# Shaping a minibinder against an archaeal MIP18 family-like protein

The target was an archaeal protein containing a MIP18 family-like domain, and the sequence used may represent just one domain of it.

Target sequence: MSLDKKDVMRVLENVYDPEYPASIVEMGMVDEDSVEVGDGEVKVQFKPTTPFCPMGGLIGVLIRYALEKALNVKAEVRVKPGTHLNEAMVNTMINDEAQYKRVLGQLSDMGMLERCVKVK

The binding site combined helices rich in methionine and other nonpolar residues with loops carrying acidic, aromatic and polar side chains. A 66-residue minibinder met this surface mainly through its first and third helices.

Starting binder: PRWRLWLMFARIMGNVMNQSPEFLRELDDFLSDWEDRFERASEAEQDDLMREFSIEFYRLLEENLQ

A model of the two together, with the target as the first chain:
């Protein structure tokens, strides 16, 4: 595997915040320092726009979906520690397979995956 | 408006985190009450209400975790 952080950041530049018309990179929610690349695996930490926003988990799901779709890797996505009041609950929604799939299903039904994730 | 998006996202999160019929009824009542509060609020009040909403929403989820 020859994946690096720049490949990850290119994918993340095409993930958009549902509330604001800007990519999560442009909004400062992720940067290269928040990305780790391993053998077939990527780890990303993101900072939600506010520490109490209910969208924190949904943003994480969008990131995970984009990375796994575009790069064919396992993606571990977590809220940057100390940046969300409900960090553990948010991280579970992103990384528990049953919860992740249910969130994805609802986002897909709403057309939100297509609107917020611009990767092929 | 922002608060309408937040209510929608909270419904998604609640539906995912707990699927019991009793919780889903309570969630629906909770969100309906907050929708009425947001609709009656002035523009100046909305940011404070959104913070309060989020705190109460996560408390509701925690009280109903399995």
């Amino acid at each position: 595997m020859s994946l690096d952080k720049k490949d990850v950041m290119r994918v993340l530049e095409n993930v958009y915040d549902p509330e604001y018309p800007a990519s999560i990179v442009e909004m400062g929610m992720v940067d290269e320092d928040s990305v780790e690349v391993g053998d077939g695996e990527v780890k990303v930490q993101f900072k939600p726009t506010t520490p109490f926003c209910p969208m924190g988990g949904l943003i994480g799901v969008l990131i995970r979906y984009a990375l796994e779709k575009a790069l064919n890797v396992k993606a571990e996505v977590r809220v940057k520690p100390g940046t969300h009041l409900n960090e553990a609950m948010v991280n579970t929604m992103i990384n528990d397979e049953a919860q992740y799939k249910r969130v994805l299903g609802q986002l897909s039904d709403m057309g939100m995956l297509e609107r917020c994730v611009k990767v092929k | 408006p922002r608060w309408r998006l937040w209510l929608m996202f909270a419904r998604i999160m609640g539906n995912v985190m707990n699927q019991s019929p009793e919780f889903l009824r309570e969630l629906d009542d909770f969100l309906s009450d907050w929708e009425d509060r947001f609709e009656r609020a002035s523009e100046a009040e909305q940011d404070d209400l959104m913070r309060e909403f989020s705190i109460e929403f996560y408390r509701l989820l925690e009280e109903n975790l399995q």

At the outset, the binder's first helix ran from the target's acidic E19, past its M55 and L58, to its R102 and V103. The third helix lay against target F52, P54 and M89.

All structures and binding effects described here were computed, and would need experiments to confirm them. Each round edited the best design so far, called the parent sequence.

## The contact faces of the first and third helices

In round 1, V16W+S54Y weakened predicted binding. Binder V16 had nestled against target Q99, R102 and V103, while binder S54 had hydrogen-bonded to the backbone of target F52. With both replaced by large aromatics, the binder could not be placed reliably on the target. Crowding was a plausible cause, though neither edit could be blamed individually.

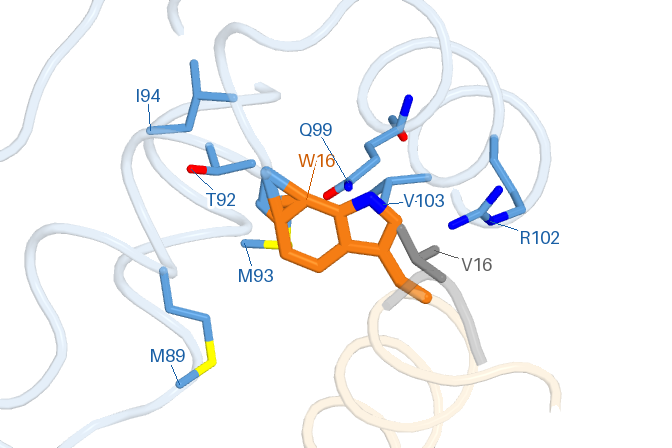
V16W near target Q99, R102 and V103, with the old side chain in gray, the new one in orange and target residues in blue. Dashes in these pictures mark polar contacts in a single prediction; the description keeps to bonds found in a majority of the models.

Swapping in L61S in round 2 left an about equally good binder in the prediction. Serine still touched target M89, as leucine had, although binder Y58 lost contact with target P54 and binder E62 with target M89. The leucine's bulk seemed dispensable, but with nothing gained, the parent sequence stayed unchanged.

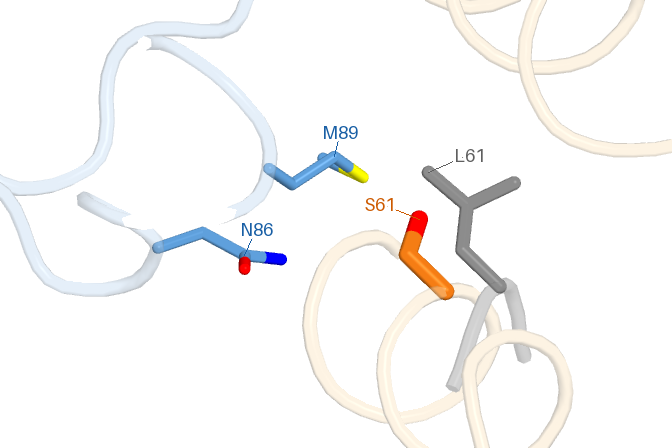
L61S beside target N86 and M89.

In round 3, F9W left the design a stronger predicted binder. Phenylalanine had rested on target P18, M55, L58 and M112. Tryptophan kept target M55 and L58 but settled into a pocket also lined by P54, G57, M93 and V103, and hydrogen-bonded to the P54 backbone. Binder W6 also gained contact with target M55. An indole ring offers a broad nonpolar face and an NH donor, which may have suited a greasy pocket with an available backbone carbonyl. F9W was carried forward.

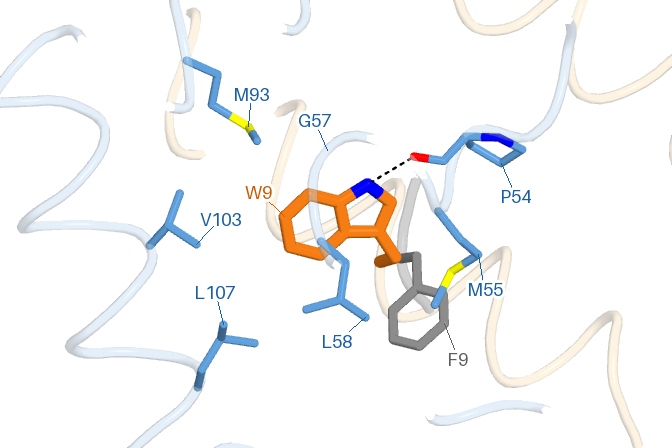
F9W among target P54, M55, G57, L58, M93 and V103.

As far as predicted binding went, S54M in round 4 was detrimental. Methionine spread across target F52, C53 and P54 but gave up serine's hydrogen bond to the F52 backbone, and binder M13 slipped off target M89. The longer side chain may have been awkward to fit so close to the target's loop.

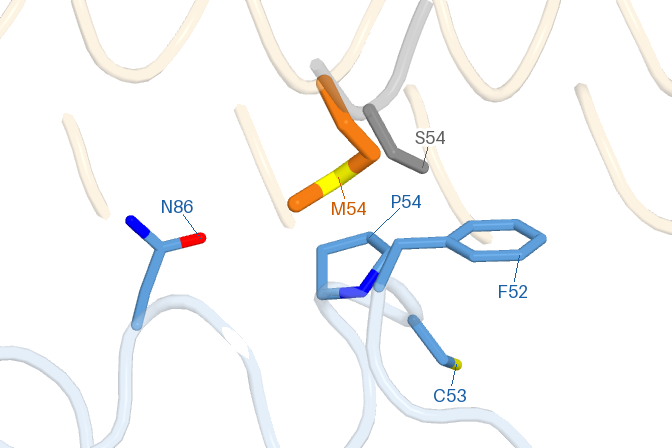
S54M next to target F52, C53 and P54.

With W9G in round 5, the modelled binder appeared to hold the target about as tightly. Glycine lost the hydrogen bond and only grazed target P54, M55 and L58. Meanwhile, binder I12 reached target L58, binder M17 reached target M93, and binder F57 reached target P54. These gains may have compensated, but the contacts did not fully explain why removing so large a side chain cost so little. The parent sequence kept W9.

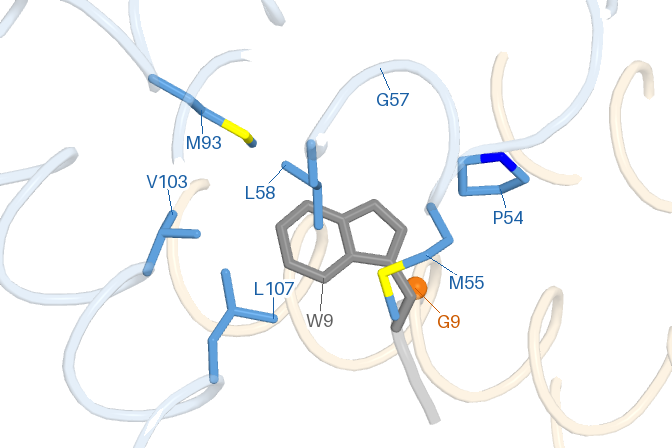
W9G with target P54, M55, L58 and M93.

In round 6, W9Y weakened computed binding. Tyrosine lay against target M55 and L58 without tryptophan's hydrogen bond or its reach to target G57, M93 and V103. Since glycine had been tolerated, lost contact alone could not account for this. Perhaps a bulky ring that missed the pocket was more troublesome than no ring at all.

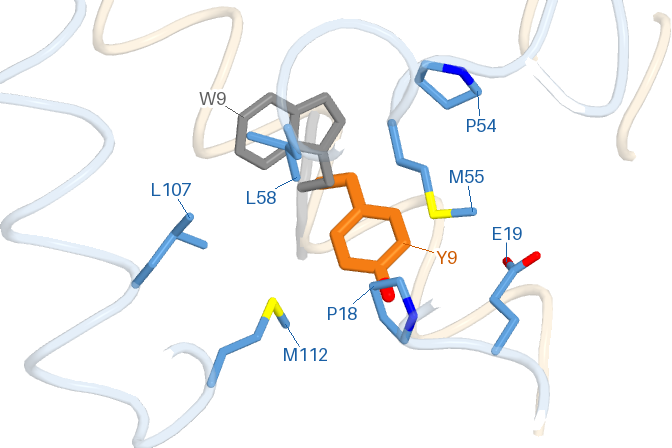
W9Y near target P18, P54, M55 and L58.

Swapping in W9F+R51E in round 7 produced a weaker predicted binder. Phenylalanine returned to its original spot against target P18, M55, L58 and M112, losing the bond to target P54. Glutamate at binder position 51 leaned on target F52 as arginine had. Undoing round 3 could have explained the decline, so the effect of the charge reversal remained unknown.

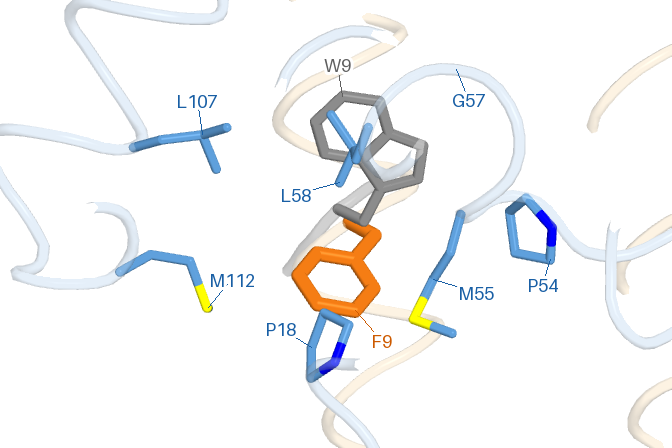
W9F among target P18, P54, M55, L58 and M112.

## Around the target's N86 and E19 loops

In round 8, E62N left the design an about equally good binder by prediction. The binder's glutamate had only brushed target M89, whereas asparagine formed a hydrogen bond with target N86. Such a bond often just replaces one to water, which may be why it brought no clear gain. The edit was not kept.

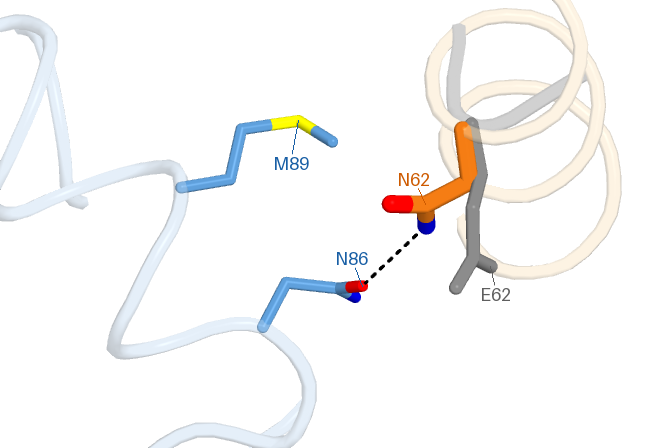
E62N alongside target N86 and M89.

For modelled binding, L5R in round 9 was detrimental. Arginine touched target E19, as leucine had, but formed no salt bridge with it. Binder R2 lost its own salt bridge to that glutamate, and binder W6 lost its hydrogen bond to it. The added positive charge seemed to disrupt the existing arrangement, even with an acidic partner close by.

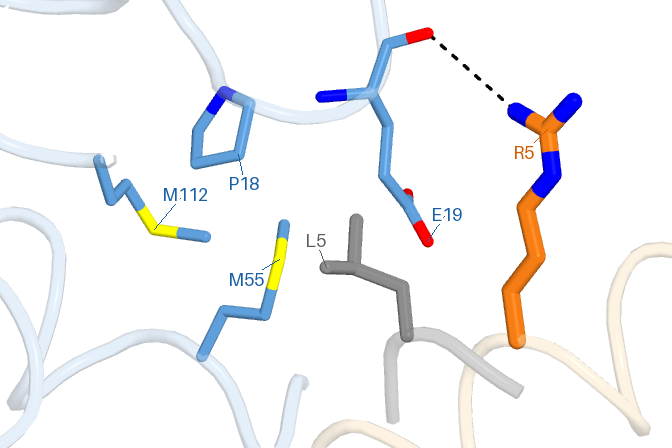
L5R near target P18, E19 and M55.

With M17Q+Y58Q in round 10, the binder was predicted to hold the target less tightly. Binder Q17 stayed on target M89 and hydrogen-bonded to target Q99. Binder Q58 hydrogen-bonded to target N86 but gave up the tyrosine's packing against target P54, H84 and M89. The new polar bonds probably failed to repay the lost nonpolar contact, although the two edits were not tested separately.

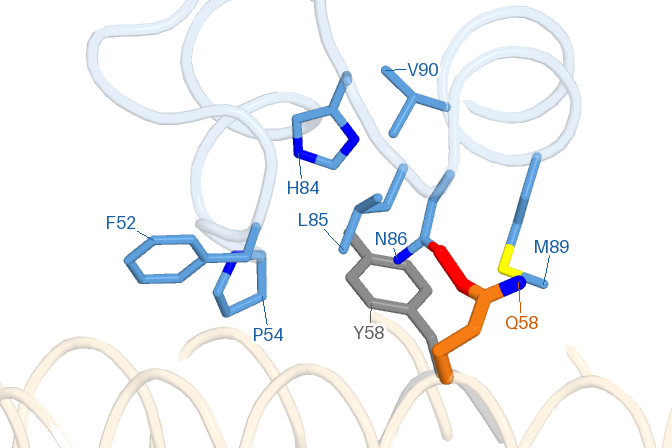
Y58Q among target P54, H84, N86 and M89.

In round 11, Y58F improved predicted binding. Without its hydroxyl, the ring kept target P54, H84, N86 and M89 and also reached V90, while binder F57 came to rest on target P54. A wholly nonpolar ring was probably easier to bury there. The gain came even though binder S54 lost its hydrogen bond to target F52. Y58F joined F9W in the parent sequence.

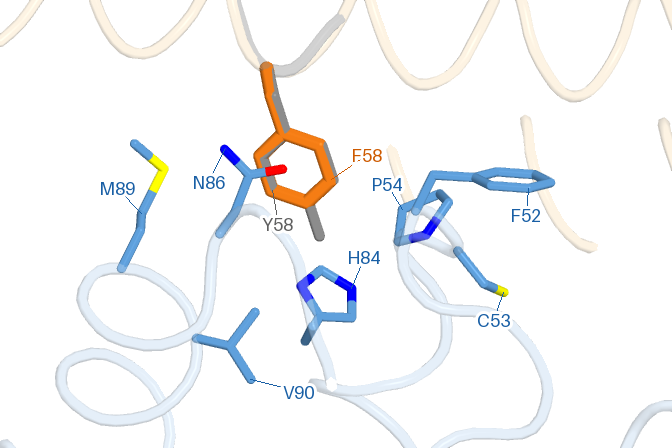
Y58F with target P54, H84, N86, M89 and V90.

Swapping in W6V+E62D in round 12 made for a far stronger predicted binder. Binder W6 had hydrogen-bonded to target E19 and sprawled over target F52, C53, P54 and M55, whereas valine touched only C53 and M55. Aspartate at binder position 62 skimmed target M89, much as glutamate had.

Elsewhere, binder R2 gained a salt bridge to target D17, binder M13 reached target V90, and binder N15 hydrogen-bonded to target Q106, though binder V16 left target Q99. The smaller valine may have let the whole first helix seat better, but the credit belonged to the pair. Both edits were carried forward.

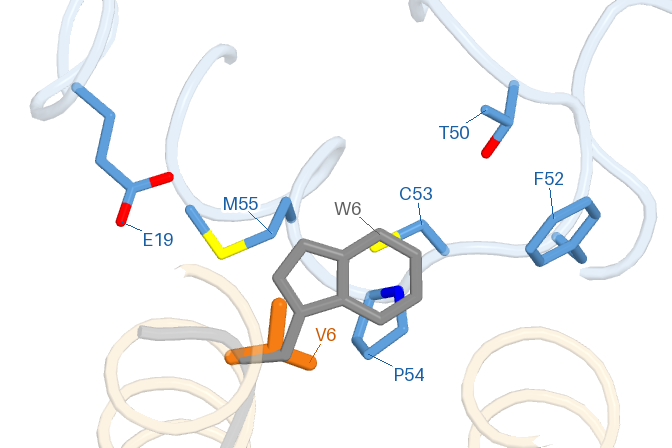
W6V beside target E19, F52, C53, P54 and M55.

## Along the first helix and its neighbors

In round 13, L5N+M17S left the design a far weaker binder in the prediction. Binder L5 had by now been covering target P18, E19 and M55, but asparagine kept only E19, with a hydrogen bond. Binder M17 had lain on target M89 and M93, while serine scarcely reached target Q99. The binder's recently gained links to target D17 and Q106 also vanished. Together, the edits probably removed nonpolar support from both ends of the helix.

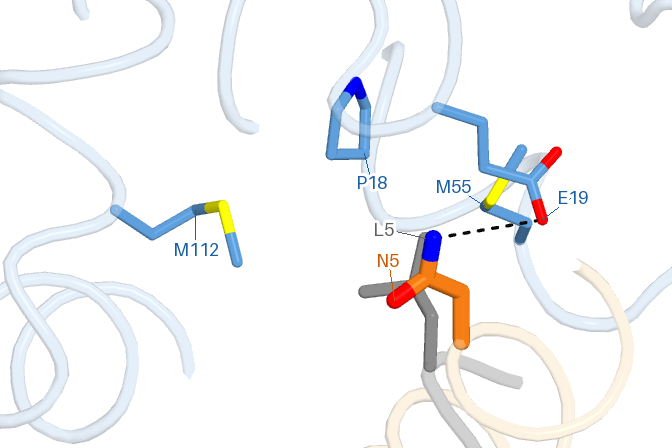
L5N near target P18, E19 and M55.

As far as computed binding went, Q19E+F58Y in round 14 was detrimental. The binder's new glutamate turned a glancing contact with target R102 into a salt bridge. Tyrosine hydrogen-bonded to the backbone of target P54 but no longer packed against that proline, and neither did binder W9. The result agreed with round 11's preference for phenylalanine, though a cost from Q19E could not be excluded.

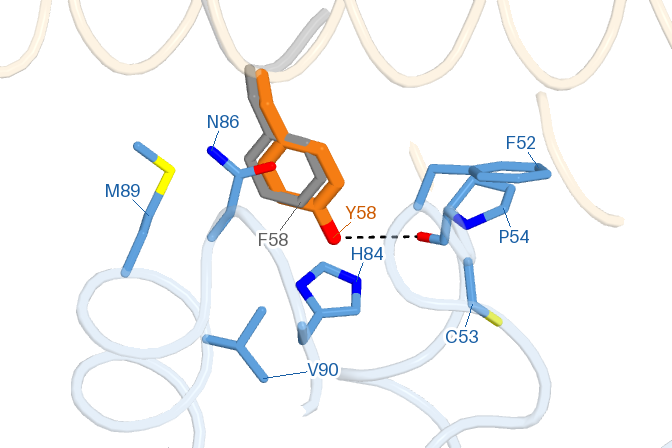
F58Y among target P54, H84, N86, M89 and V90.

With W9F+Q19A in round 15, the modelled binder appeared to bind about as tightly. This time phenylalanine occupied tryptophan's pocket, touching target P54, G57, L58, M93 and V103 without the hydrogen bond. Alanine gave up only a faint contact with target R102. Where the ring sat may therefore have mattered more than its ability to donate a bond. Neither edit was adopted.

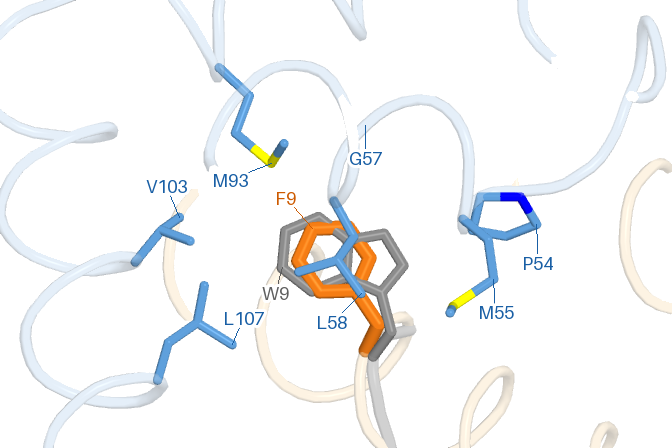
W9F with target P54, G57, L58, M93 and V103.

In round 16, V16W+Q19D greatly weakened predicted binding. Binder V16 had fitted against target R102 and V103, with a backbone hydrogen bond to R102, and binder Q19 had just brushed that arginine. No dependable model of the edited complex emerged, so there were no new contacts to interpret. The echo of round 1 suggested that tryptophan was too large here, but V16W was never tried alone.

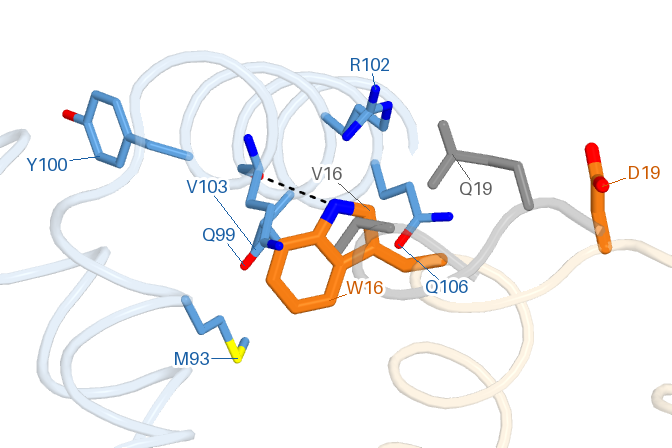
V16W+Q19D near target Q99, R102, V103 and Q106.

Swapping in L5I in round 17 left predicted binding about the same. Isoleucine covered target P18, E19 and M55 just as leucine had, although binder R2 lost its salt bridge to target E19 and binder M17 parted from target M93. A similarly sized nonpolar side chain seemed sufficient for this patch. The parent sequence retained leucine.

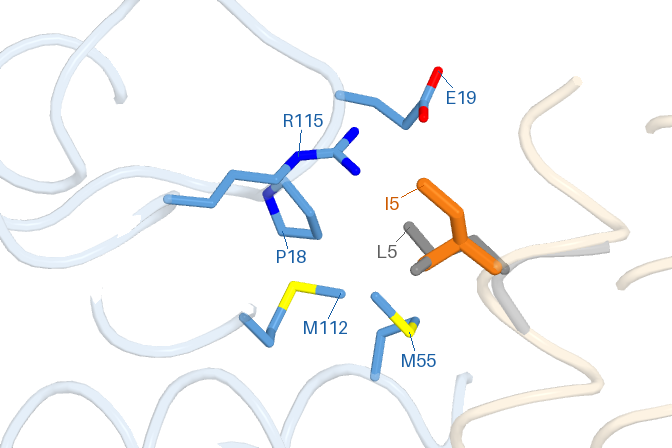
L5I beside target P18, E19 and M55.

## The third helix against target F52 and P54

In round 18, F58L left the design a far weaker predicted binder. The binder's phenylalanine had sat among target P54, H84, N86, M89 and V90, but leucine touched only target F52. The first helix also lost contacts with target C53, V90 and Q106. Being nonpolar was apparently not enough, and the site seemed to need the reach and flat shape of a ring.

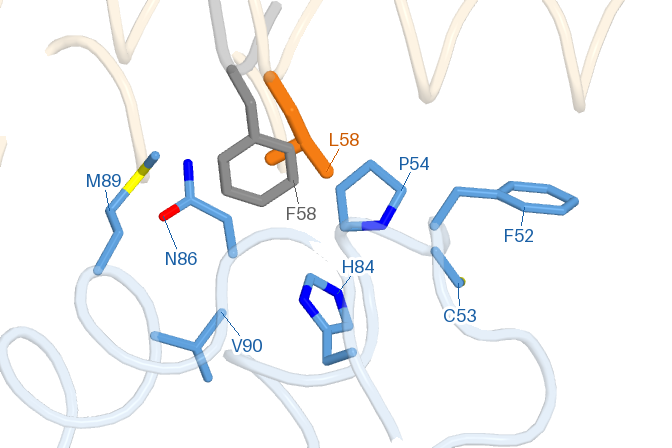
F58L with target F52, P54, H84, N86, M89 and V90.

For computed binding, S54F in round 19 was strongly detrimental. Serine had rested against target F52, whereas phenylalanine moved onto target C53 and P54. Binder V6 lost target C53, binder M13 lost target V90, and binder R2 lost its salt bridge to target D17. Serine's hydrogen bond was already absent from the parent sequence, so excess bulk was the likelier problem, consistent with methionine in round 4.

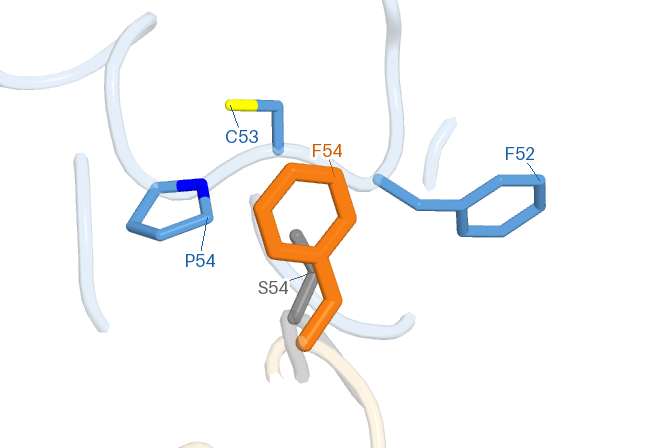
S54F next to target F52, C53 and P54.

## The whole interface

The best design came from round 12 and carried W6V+F9W+Y58F+E62D. It was predicted to bind far better than the starting design, with a confidently modelled interface.

Final binder: PRWRLVLMWARIMGNVMNQSPEFLRELDDFLSDWEDRFERASEAEQDDLMREFSIEFFRLLDENLQ

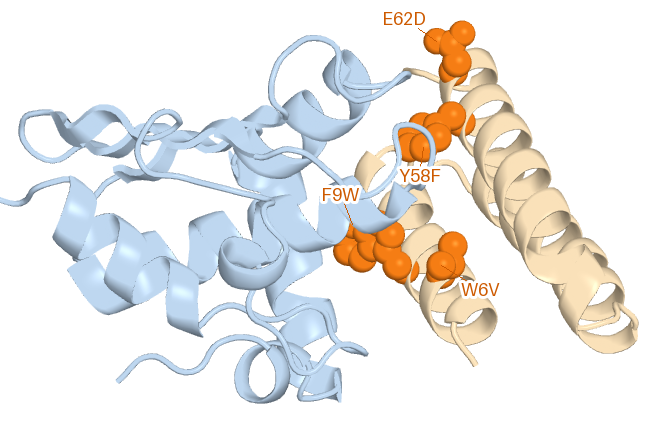
The final complex, with the target in pale blue, the binder in pale orange and side chains that differ from the start as orange spheres.

The predictions favored an aromatic ring on each helix, both meeting target P54. At binder position 58, phenylalanine did better than tyrosine and far better than leucine. At binder position 9, they favored tryptophan reaching toward target M93 and V103, but less strictly: glycine was tolerated, as was phenylalanine in a paired edit where it found the same pocket.

Around those rings, the favored binder had leucine or isoleucine at position 5, compact valines at 6 and 16, and methionines at 13 and 17 against target M89, V90 and M93. Binder R2 paired with target D17 and E19, and binder N15 with target Q106. Support for positions 6, 16 and 17 came only from paired edits, and for 2, 13 and 15 only from contacts. Binder positions 61 and 62 tolerated the polar replacements tried.

The predictions argued against bulk at binder position 54, where serine did best, and probably at 16. They also disfavored trading nonpolar packing at binder positions 5 and 58, and possibly 17, for polar or charged groups, even when a new hydrogen bond came with the trade.